Designing a minibinder for cytidine deaminase

The target is cytidine deaminase from Neognathae.

Target sequence: MRKQTQRELNPHPDPNTSRLGMMPGARVGRYPDGALRSGKYLTTSASSCGAGSAGMEGSECLQLLLRRCREAKDCAYCPYSRFPVGAALLTVGGEIFSGCNVENACYSLGVCAERIAIQKAISEGHTRFRAMAIASDMSDFITPCGACRQVMREFGTDWDLYLTKPDGTYIVKTLQELLPLSFGPEDLHKA

Starting binder sequence: GGKMYNREEILEDLVEMVRDVIRDLLKFMGIKVTDEQFEIIVDDQRDFLREVVDANGFNELKEDELGYVRYHILVELGESYFEDVLELARKLQ

The two are predicted to dock like this:
């Protein structure tokens, strides 16, 4: 008898709650009407972000971050899914760390782009983040998988996620919007 | 635009991905199986994937959506199914 707990993500699936529907707004048949923060990136020559930069929208820093996630996507090792994903993580100090998905024949040893970017930043001593941009080849916006959302949650809820499409558009979500009522390290102190 | 995949086409695409993964895994682990044994292992994973497709209602997907489903199967459903493949392969030895 097969184990059920990790193979059934939704015991009563319907078309509007499919696995693609795990990404709010991407698969459930419509693009979210509440995408209040959106835009289109432009090519930029910027190579770094300054610490303490003002808001992201319309800045050269955002344009650099959006470019870096697209570039990271092109490095993906995804021979099995053939679905490349790139991520670029901006620290509060202005450093950018990029990652791409790296698949493995042992499924659990594969690492998502988002996690690689975070792991690189942590291993360089950066634990406070301002934003992450995510790119894929999908024609709709994608969001991090549930596991990646929980990994991100470890480092706070108030940093921005820039979810991009190949046509150059993006929307902005906070981690709080993607993982409401989430469990984090501060919840351990409440016990 | 683009091609739409029905339920059976989705299942077969996912099986082909898993077939590639099993082939590489067994080669890496040095586990030699006959063609018949290999198909037994693939058929076991086909049954699992059918359950996933049914439980999630994947009845019609565009090509980019199918790519995303492949990605999620690898990322989210990992370790226990890898161990199930290796356990079955060893039992067939």
């Amino acid at each position: 008898m097969r184990k059920q707990t990790q193979r059934e993500l939704n015991p009563h699936p319907d078309p509007n709650t499919s696995r693609l529907g795990m990404m709010p707004g991407a698969r459930v048949g419509r693009y979210p009407d509440g995408a209040l923060r959106s835009g289109k990136y432009l090519t930029t020559s910027a190579s770094s972000c300054g610490a303490g930069s003002a808001g992201m929208e319309g800045s050269e820093c955002l344009q650099l971050l959006l470019r870096r996630c697209r570039e990271a996507k092109d490095c993906a090792y995804c021979p099995y899914s053939r679905f490349p994903v790139g991520a670029a993580l901006l620290t509060v100090g202005g450093e950018i760390f990029s990652g791409c998905n790296v698949e493995n024949a042992c499924y659990s040893l594969g690492v998502c782009a988002e996690r690689i970017a975070i792991q690189k930043a942590i291993s360089e001593g950066h634990t406070r983040f301002r934003a992450m941009a995510i790119a894929s080849d999908m024609s709709d916006f994608i969001t991090p998988c549930g596991a990646c959302r929980q990994v991100m949650r470890e480092f706070g809820t108030d940093w921005d996620l820039y979810l991009t499409k190949p046509d150059g558009t993006y929307i902005v979500k906070t981690l709080q919007e993607l993982l409401p009522l989430s469990f984090g390290p501060e919840d351990l102190h409440k016990a | 635009g683009g091609k739409m995949y029905n339920r059976e086409e989705i299942l077969e695409d996912l099986v082909e991905m898993v077939r590639d993964v099993i082939r590489d895994l067994l080669k890496f682990m040095g586990i030699k199986v006959t063609d018949e044994q290999f198909e037994i292992i693939v058929d076991d994973q086909r049954d699992f994937l059918r359950e996933v497709v049914d439980a999630n209602g994947f009845n019609e997907l565009k090509e980019d959506e199918l790519g995303y489903v492949r990605y999620h199967i690898l990322v989210e459903l990992g370790e226990s199914y890898f161990e199930d493949v290796l356990e079955l392969a060893r039992k067939l030895q």

All structures and outcomes here are computed predictions, and none has been tested by experiment.

1. What happens when the binder takes the swap Gly67→Gln? Predicted binding is weaker than for the starting design, which remains the parent sequence. Gly67, in the binder's third helix, lies at the edge of contact with target Ser81 and Phe83, and with glutamine the binder cannot be placed reliably. Glycine has no side chain, so a plausible reading is that this spot has too little room for glutamine.

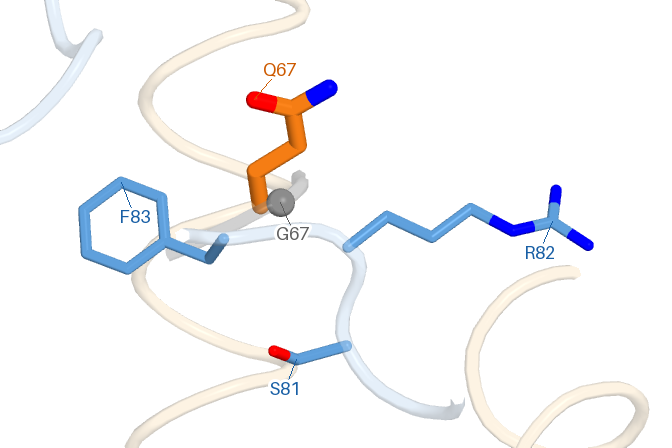
Gly67→Gln beside target Ser81, Arg82 and Phe83, with the old residue in gray, the new one in orange and the target's residues in blue. Dashes in these pictures mark polar contacts in a single prediction; the text goes by what most predictions agree on, which may be fewer bonds.

2. How does Asp64→Tyr fare? The calculation disfavors it. Binder Asp64 rests against target Met138 and hydrogen bonds to both the backbone and side chain of target Ser139. The variant has no dependable binding position, probably because a bulky ring cannot reproduce the short polar links made by a carboxylate.

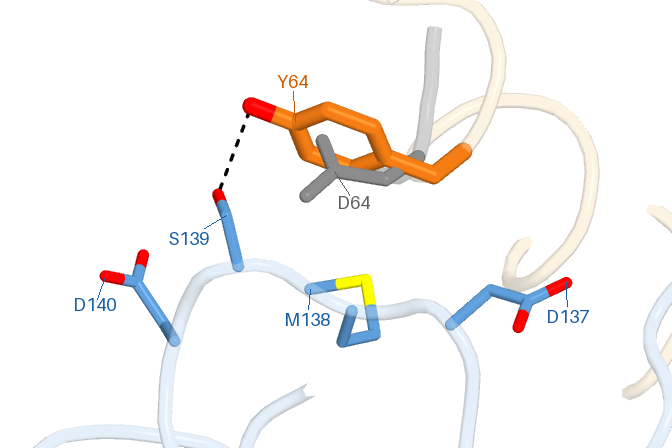
Asp64→Tyr with target Asp137, Met138, Ser139 and Asp140.

3. What does Ser80→Glu do, farther along the third helix? Predicted affinity is much higher, and this variant becomes the parent sequence. Serine hydrogen bonds to target Gln6, whereas glutamate finds no lasting partner and the binder settles in a different position. The local contacts do not explain the gain.

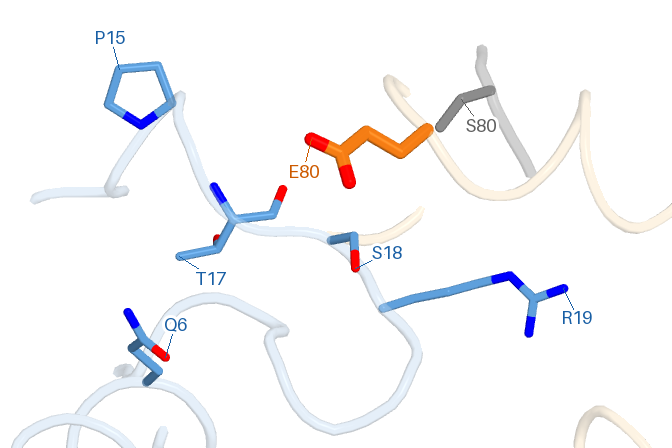
Ser80→Glu, shown with target Gln6, Pro15, Thr17, Ser18 and Arg19.

4. What comes of pairing Glu51→Arg/Glu76→Met? The pair is predicted to be very damaging and is dropped. In the parent sequence, Glu51 of the second helix grazes target Leu20, while Glu76 of the third brushes target Leu9, Met23 and Ala26. After the swaps, the binder's placement is uncertain. Losing two negative charges and adding a positive one may matter, but neither swap can be blamed alone.

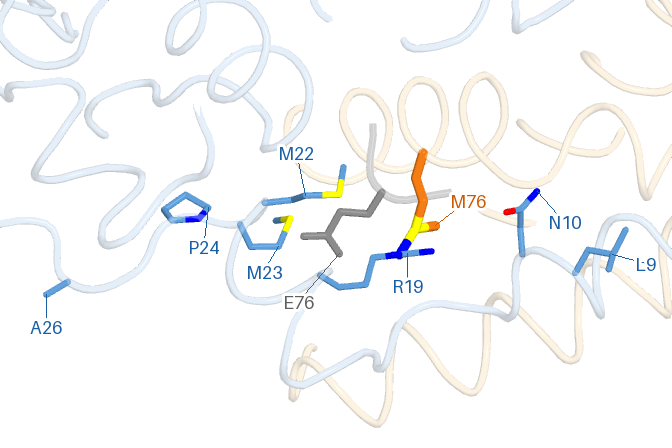
Glu76→Met among target residues including Leu9, Met23 and Ala26.

5. How does the first helix respond to Asp20→Pro? This swap is expected to hurt badly. Asp20 only skims target Tyr80, and proline holds no contact, but the effects spread: the binder moves, its Asp24 loses both hydrogen bonding and packing with target Tyr80, and its Leu25 leaves target Cys106. Binder Tyr81 does gain a contact with target Tyr107. Proline lacks the backbone hydrogen that a helix relies on, so it probably distorts this stretch.

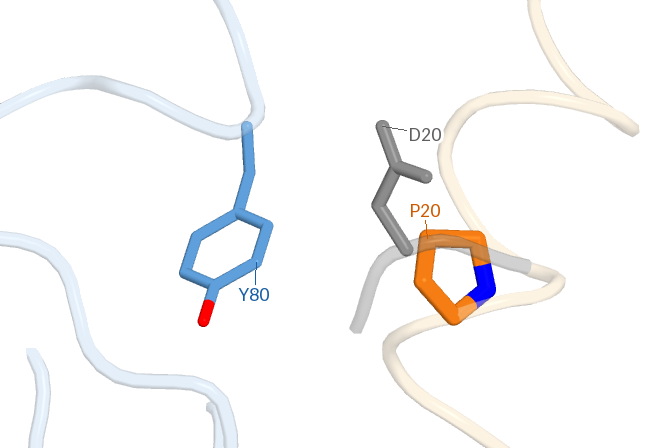
Asp20→Pro next to target Tyr80.

6. What is the effect of Asn56→Thr/Glu76→Trp? Predicted binding is far weaker. Both original residues touch the target only lightly, around its Leu9 and Ala26. In a shifted complex, Thr56 meets target Met22 and Met23, and Trp76 meets target Thr5 and Pro24. Binder Phe58 also reaches target Arg19 and Leu20, and binder Glu65 forms a salt bridge with that arginine. These added contacts do not account for the loss, and the two swaps cannot be judged separately.

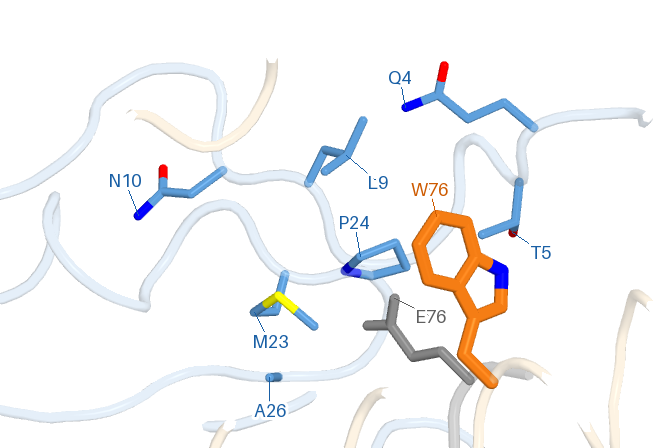
Glu76→Trp with target Thr5, Leu9, Met23, Pro24 and Ala26.

7. Where does His72→Arg lead? It is favored by the calculation and joins Glu80 in the parent sequence. Histidine at this third-helix position has no consistent target contact, while the longer arginine just reaches target Thr143 and Cys145. The binder also repositions, bringing its Phe48 against target Arg7. The benefit may owe more to that adjustment than to arginine's own faint contacts.

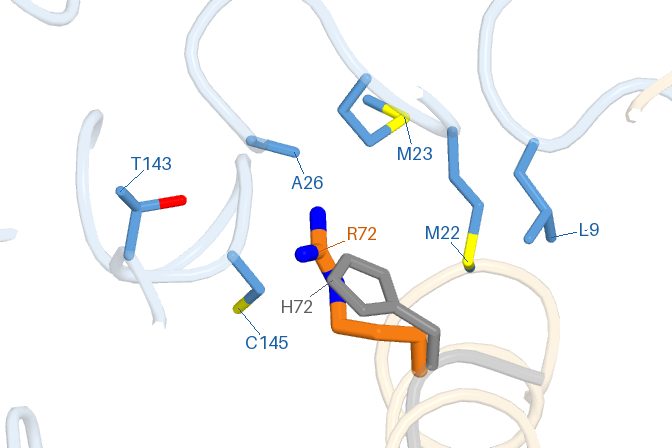
His72→Arg, with target Leu9, Thr143 and Cys145 among the residues drawn.

8. What about Phe48→Gln in the second helix? It is predicted to be tolerated, with no clear change, so Phe48 stays. The ring lies against target Arg7, whereas glutamine only brushes target Arg2 and Arg7. Meanwhile binder Glu80 gains a salt bridge to Arg7 and binder Glu76 settles against target Leu9, which may make up for the lost packing.

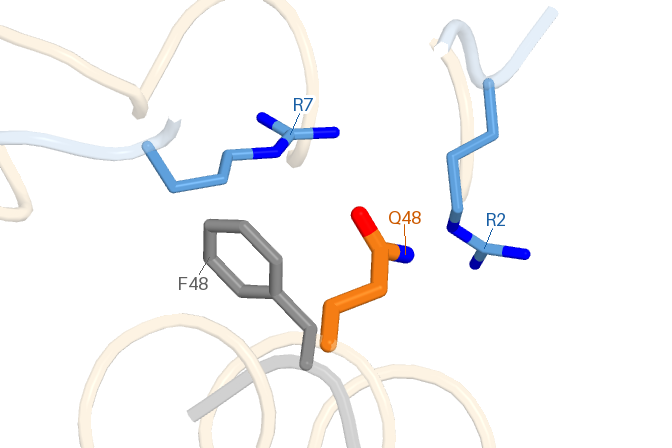
Phe48→Gln near target Arg2 and Arg7.

9. How does Asp24→Val compare with the parent sequence? Its predicted affinity is much lower. Asp24, in the first helix, both presses against target Tyr80 and hydrogen bonds to it. Valine's nonpolar side chain cannot make that bond and touches target Ala105 instead. Binder Leu25 loses its own contact with Ala105, and binder Phe48 trades target Arg7 for Thr5. The polar link to Tyr80 is likely an important anchor.

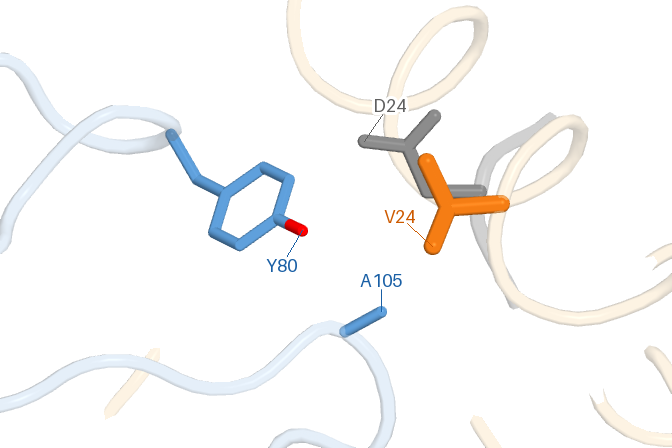
Asp24→Val alongside target Tyr80 and Ala105.

10. Does shortening an acid, Glu76→Asp, make a difference? Predicted binding is about the same, and the swap is not kept. Glu76 in the current parent sequence hydrogen bonds to the backbone of target Gly146, while aspartate leans on target Leu9. That hydrogen bond therefore seems replaceable, at least when the negative charge is retained.

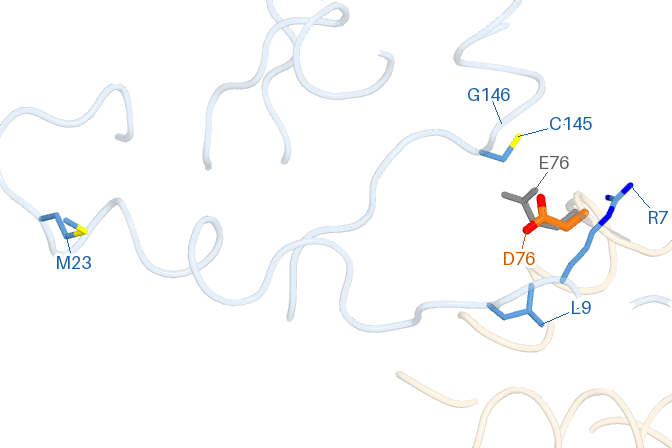
Glu76→Asp with target Arg7, Leu9, Met23, Cys145 and Gly146.

11. What follows from Tyr71→Ile? This step is expected to hurt. Tyr71 extends from the third helix to target Phe83, Val85 and Asn101. Isoleucine keeps Phe83 and picks up target Ser81, but loses the other two. New contacts elsewhere, binder Asp20 with target Tyr80 and binder Leu77 with target Gln6, do not offset the change. The site appears to suit the reach of an aromatic ring better than a short, branched side chain.

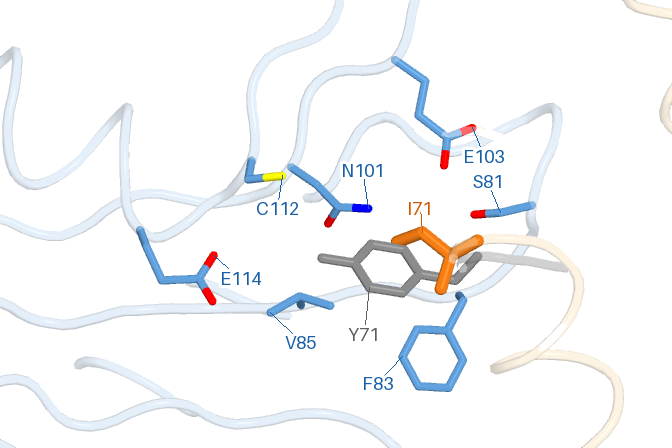
Tyr71→Ile amid target residues including Ser81, Phe83, Val85 and Asn101.

12. How do Lys3→Arg/Tyr81→Ile perform together? The calculation neither favors nor disfavors them, leaving the parent sequence as it is. Binder position 3 lies in a loop and has no regular contact with either side chain. Tyr81 touches target Tyr107, a contact that isoleucine gives up, and binder Leu25 leaves target Ala105. In possible compensation, binder Arg72 and Glu76 close in on target Leu9, and Glu76 hydrogen bonds to the backbone of target Asn10.

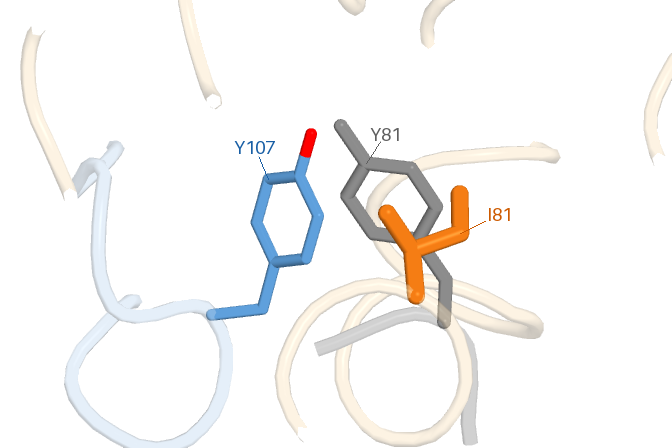
Tyr81→Ile beside target Tyr107.

13. What if two side chains are trimmed, as in Asn56→Gly/Leu74→Ala? The result is strongly disfavored by the calculation. Asn56 has only glancing contact with target Glu8 and Leu9, and glycine keeps neither. Leu74, in the third helix, nestles among target Tyr80, Ser81, Glu103 and Tyr107, of which alanine retains only Tyr107. Lost leucine packing is a likely cause, but glycine may also loosen the second helix, and this step cannot separate the two.

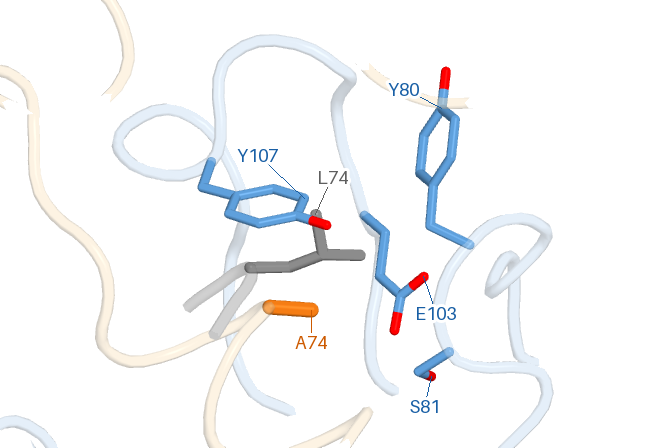
Leu74→Ala with target Tyr80, Ser81, Glu103 and Tyr107.

14. What does Val21→Arg bring to the first helix? Binding is predicted to be much weaker. Valine fits against target Tyr80 and Ala105, while arginine holds only Tyr80. Binder Leu25 also loses Ala105, although binder Arg72 gains target Leu9. A long, charged side chain is probably a poor match for this largely nonpolar patch.

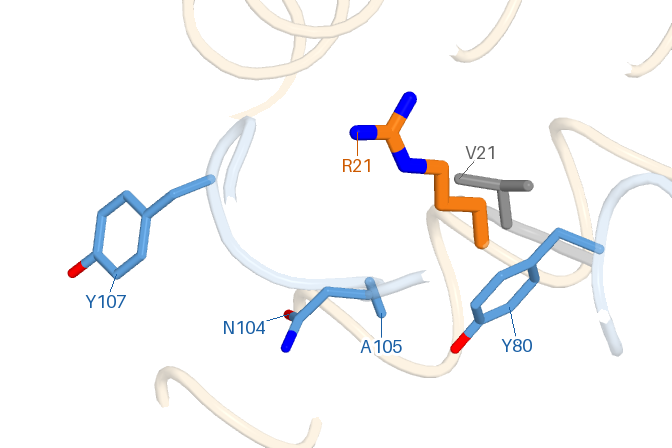
Val21→Arg near target Tyr80, Asn104, Ala105 and Tyr107.

15. How does Asp13→Ala/Asn56→Ser turn out? Predicted affinity falls sharply. Asp13, in the first helix, is just within reach of target Arg82, as Asn56 is of target Glu8 and Leu9, and neither replacement maintains a contact. The binder shifts and its Phe48 leaves target Arg7. Its Arg72 gains a hydrogen bond to the backbone of target Thr143 but also approaches the positive target Arg149. Less favorable charge pairing could contribute, though each swap's share is unknown.

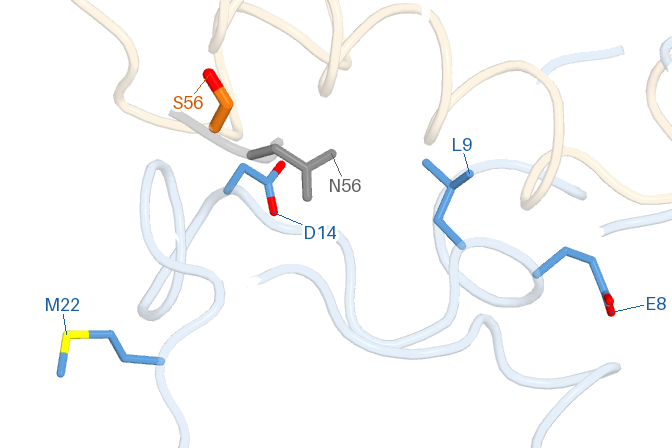
Asn56→Ser with target Glu8, Leu9, Asp14 and Met22.

16. What results from replacing neighboring rings with Tyr81→Ile/Phe82→Ser? The pair is predicted to be advantageous and is kept. Tyr81 lies against target Tyr107, and Phe82 against target Cys106 and Tyr107. Afterward, Ile81 has no stable partner and Ser82 merely skims target Ala105, Cys106 and Tyr107. Elsewhere, binder Asp20 meets target Tyr80 and binder Glu76 meets target Leu9, so shedding bulk may let the helices seat better. The neutral result of step 12 hints that Ser82 matters, but it is never tested alone.

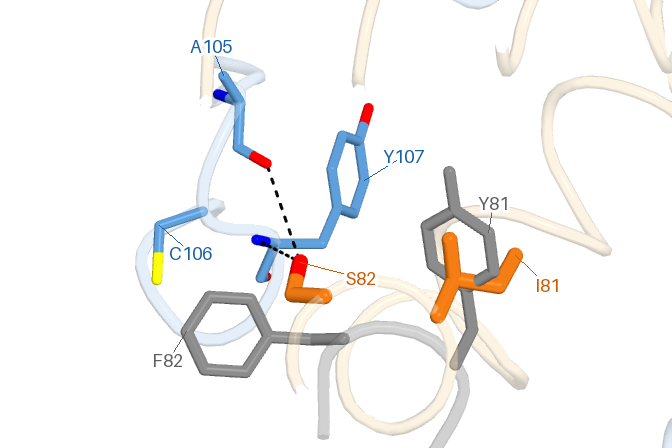
Tyr81→Ile/Phe82→Ser beside target Ala105, Cys106 and Tyr107.

The best design carries His72→Arg/Ser80→Glu/Tyr81→Ile/Phe82→Ser. Its predicted binding is far stronger than that of the start, and its interface is modelled with confidence.

Final binder sequence: GGKMYNREEILEDLVEMVRDVIRDLLKFMGIKVTDEQFEIIVDDQRDFLREVVDANGFNELKEDELGYVRYRILVELGEEISEDVLELARKLQ

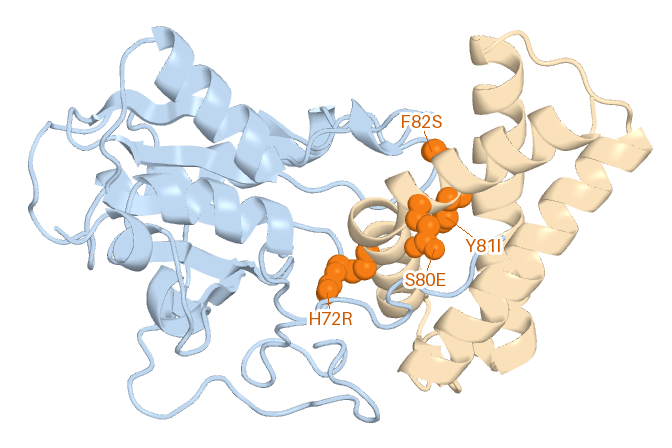
The whole final complex, with the target in pale blue, the binder in pale orange and the side chains that differ from the start as orange spheres.

What, then, does this target want from a binder? The predictions favor a grip on its loops by the first and third helices. In the first, they prefer compact, nonpolar Val21 against target Tyr80 and Ala105, with a hydrogen-bonding Asp24 beside that tyrosine. In the third, they prefer a short acid at 64 for target Ser139, glycine at 67, and an aromatic ring at 71 for target Phe83, Val85 and Asn101. Binder Leu74 looks important too, though it is changed only in a pair, and binder Tyr68 and Val75 add packing that no step tests.

Around this core, the calculation favors Arg72, Glu80 and the smaller Ile81/Ser82 pair, and it tolerates glutamine at 48 or aspartate at 76. It argues against proline at 20, arginine at 21, valine at 24 and added bulk at 64 or 67. Replacing binder Asp13, Glu51 or Asn56, or putting a large nonpolar residue at 76, also calls for caution, although that evidence comes only from paired swaps.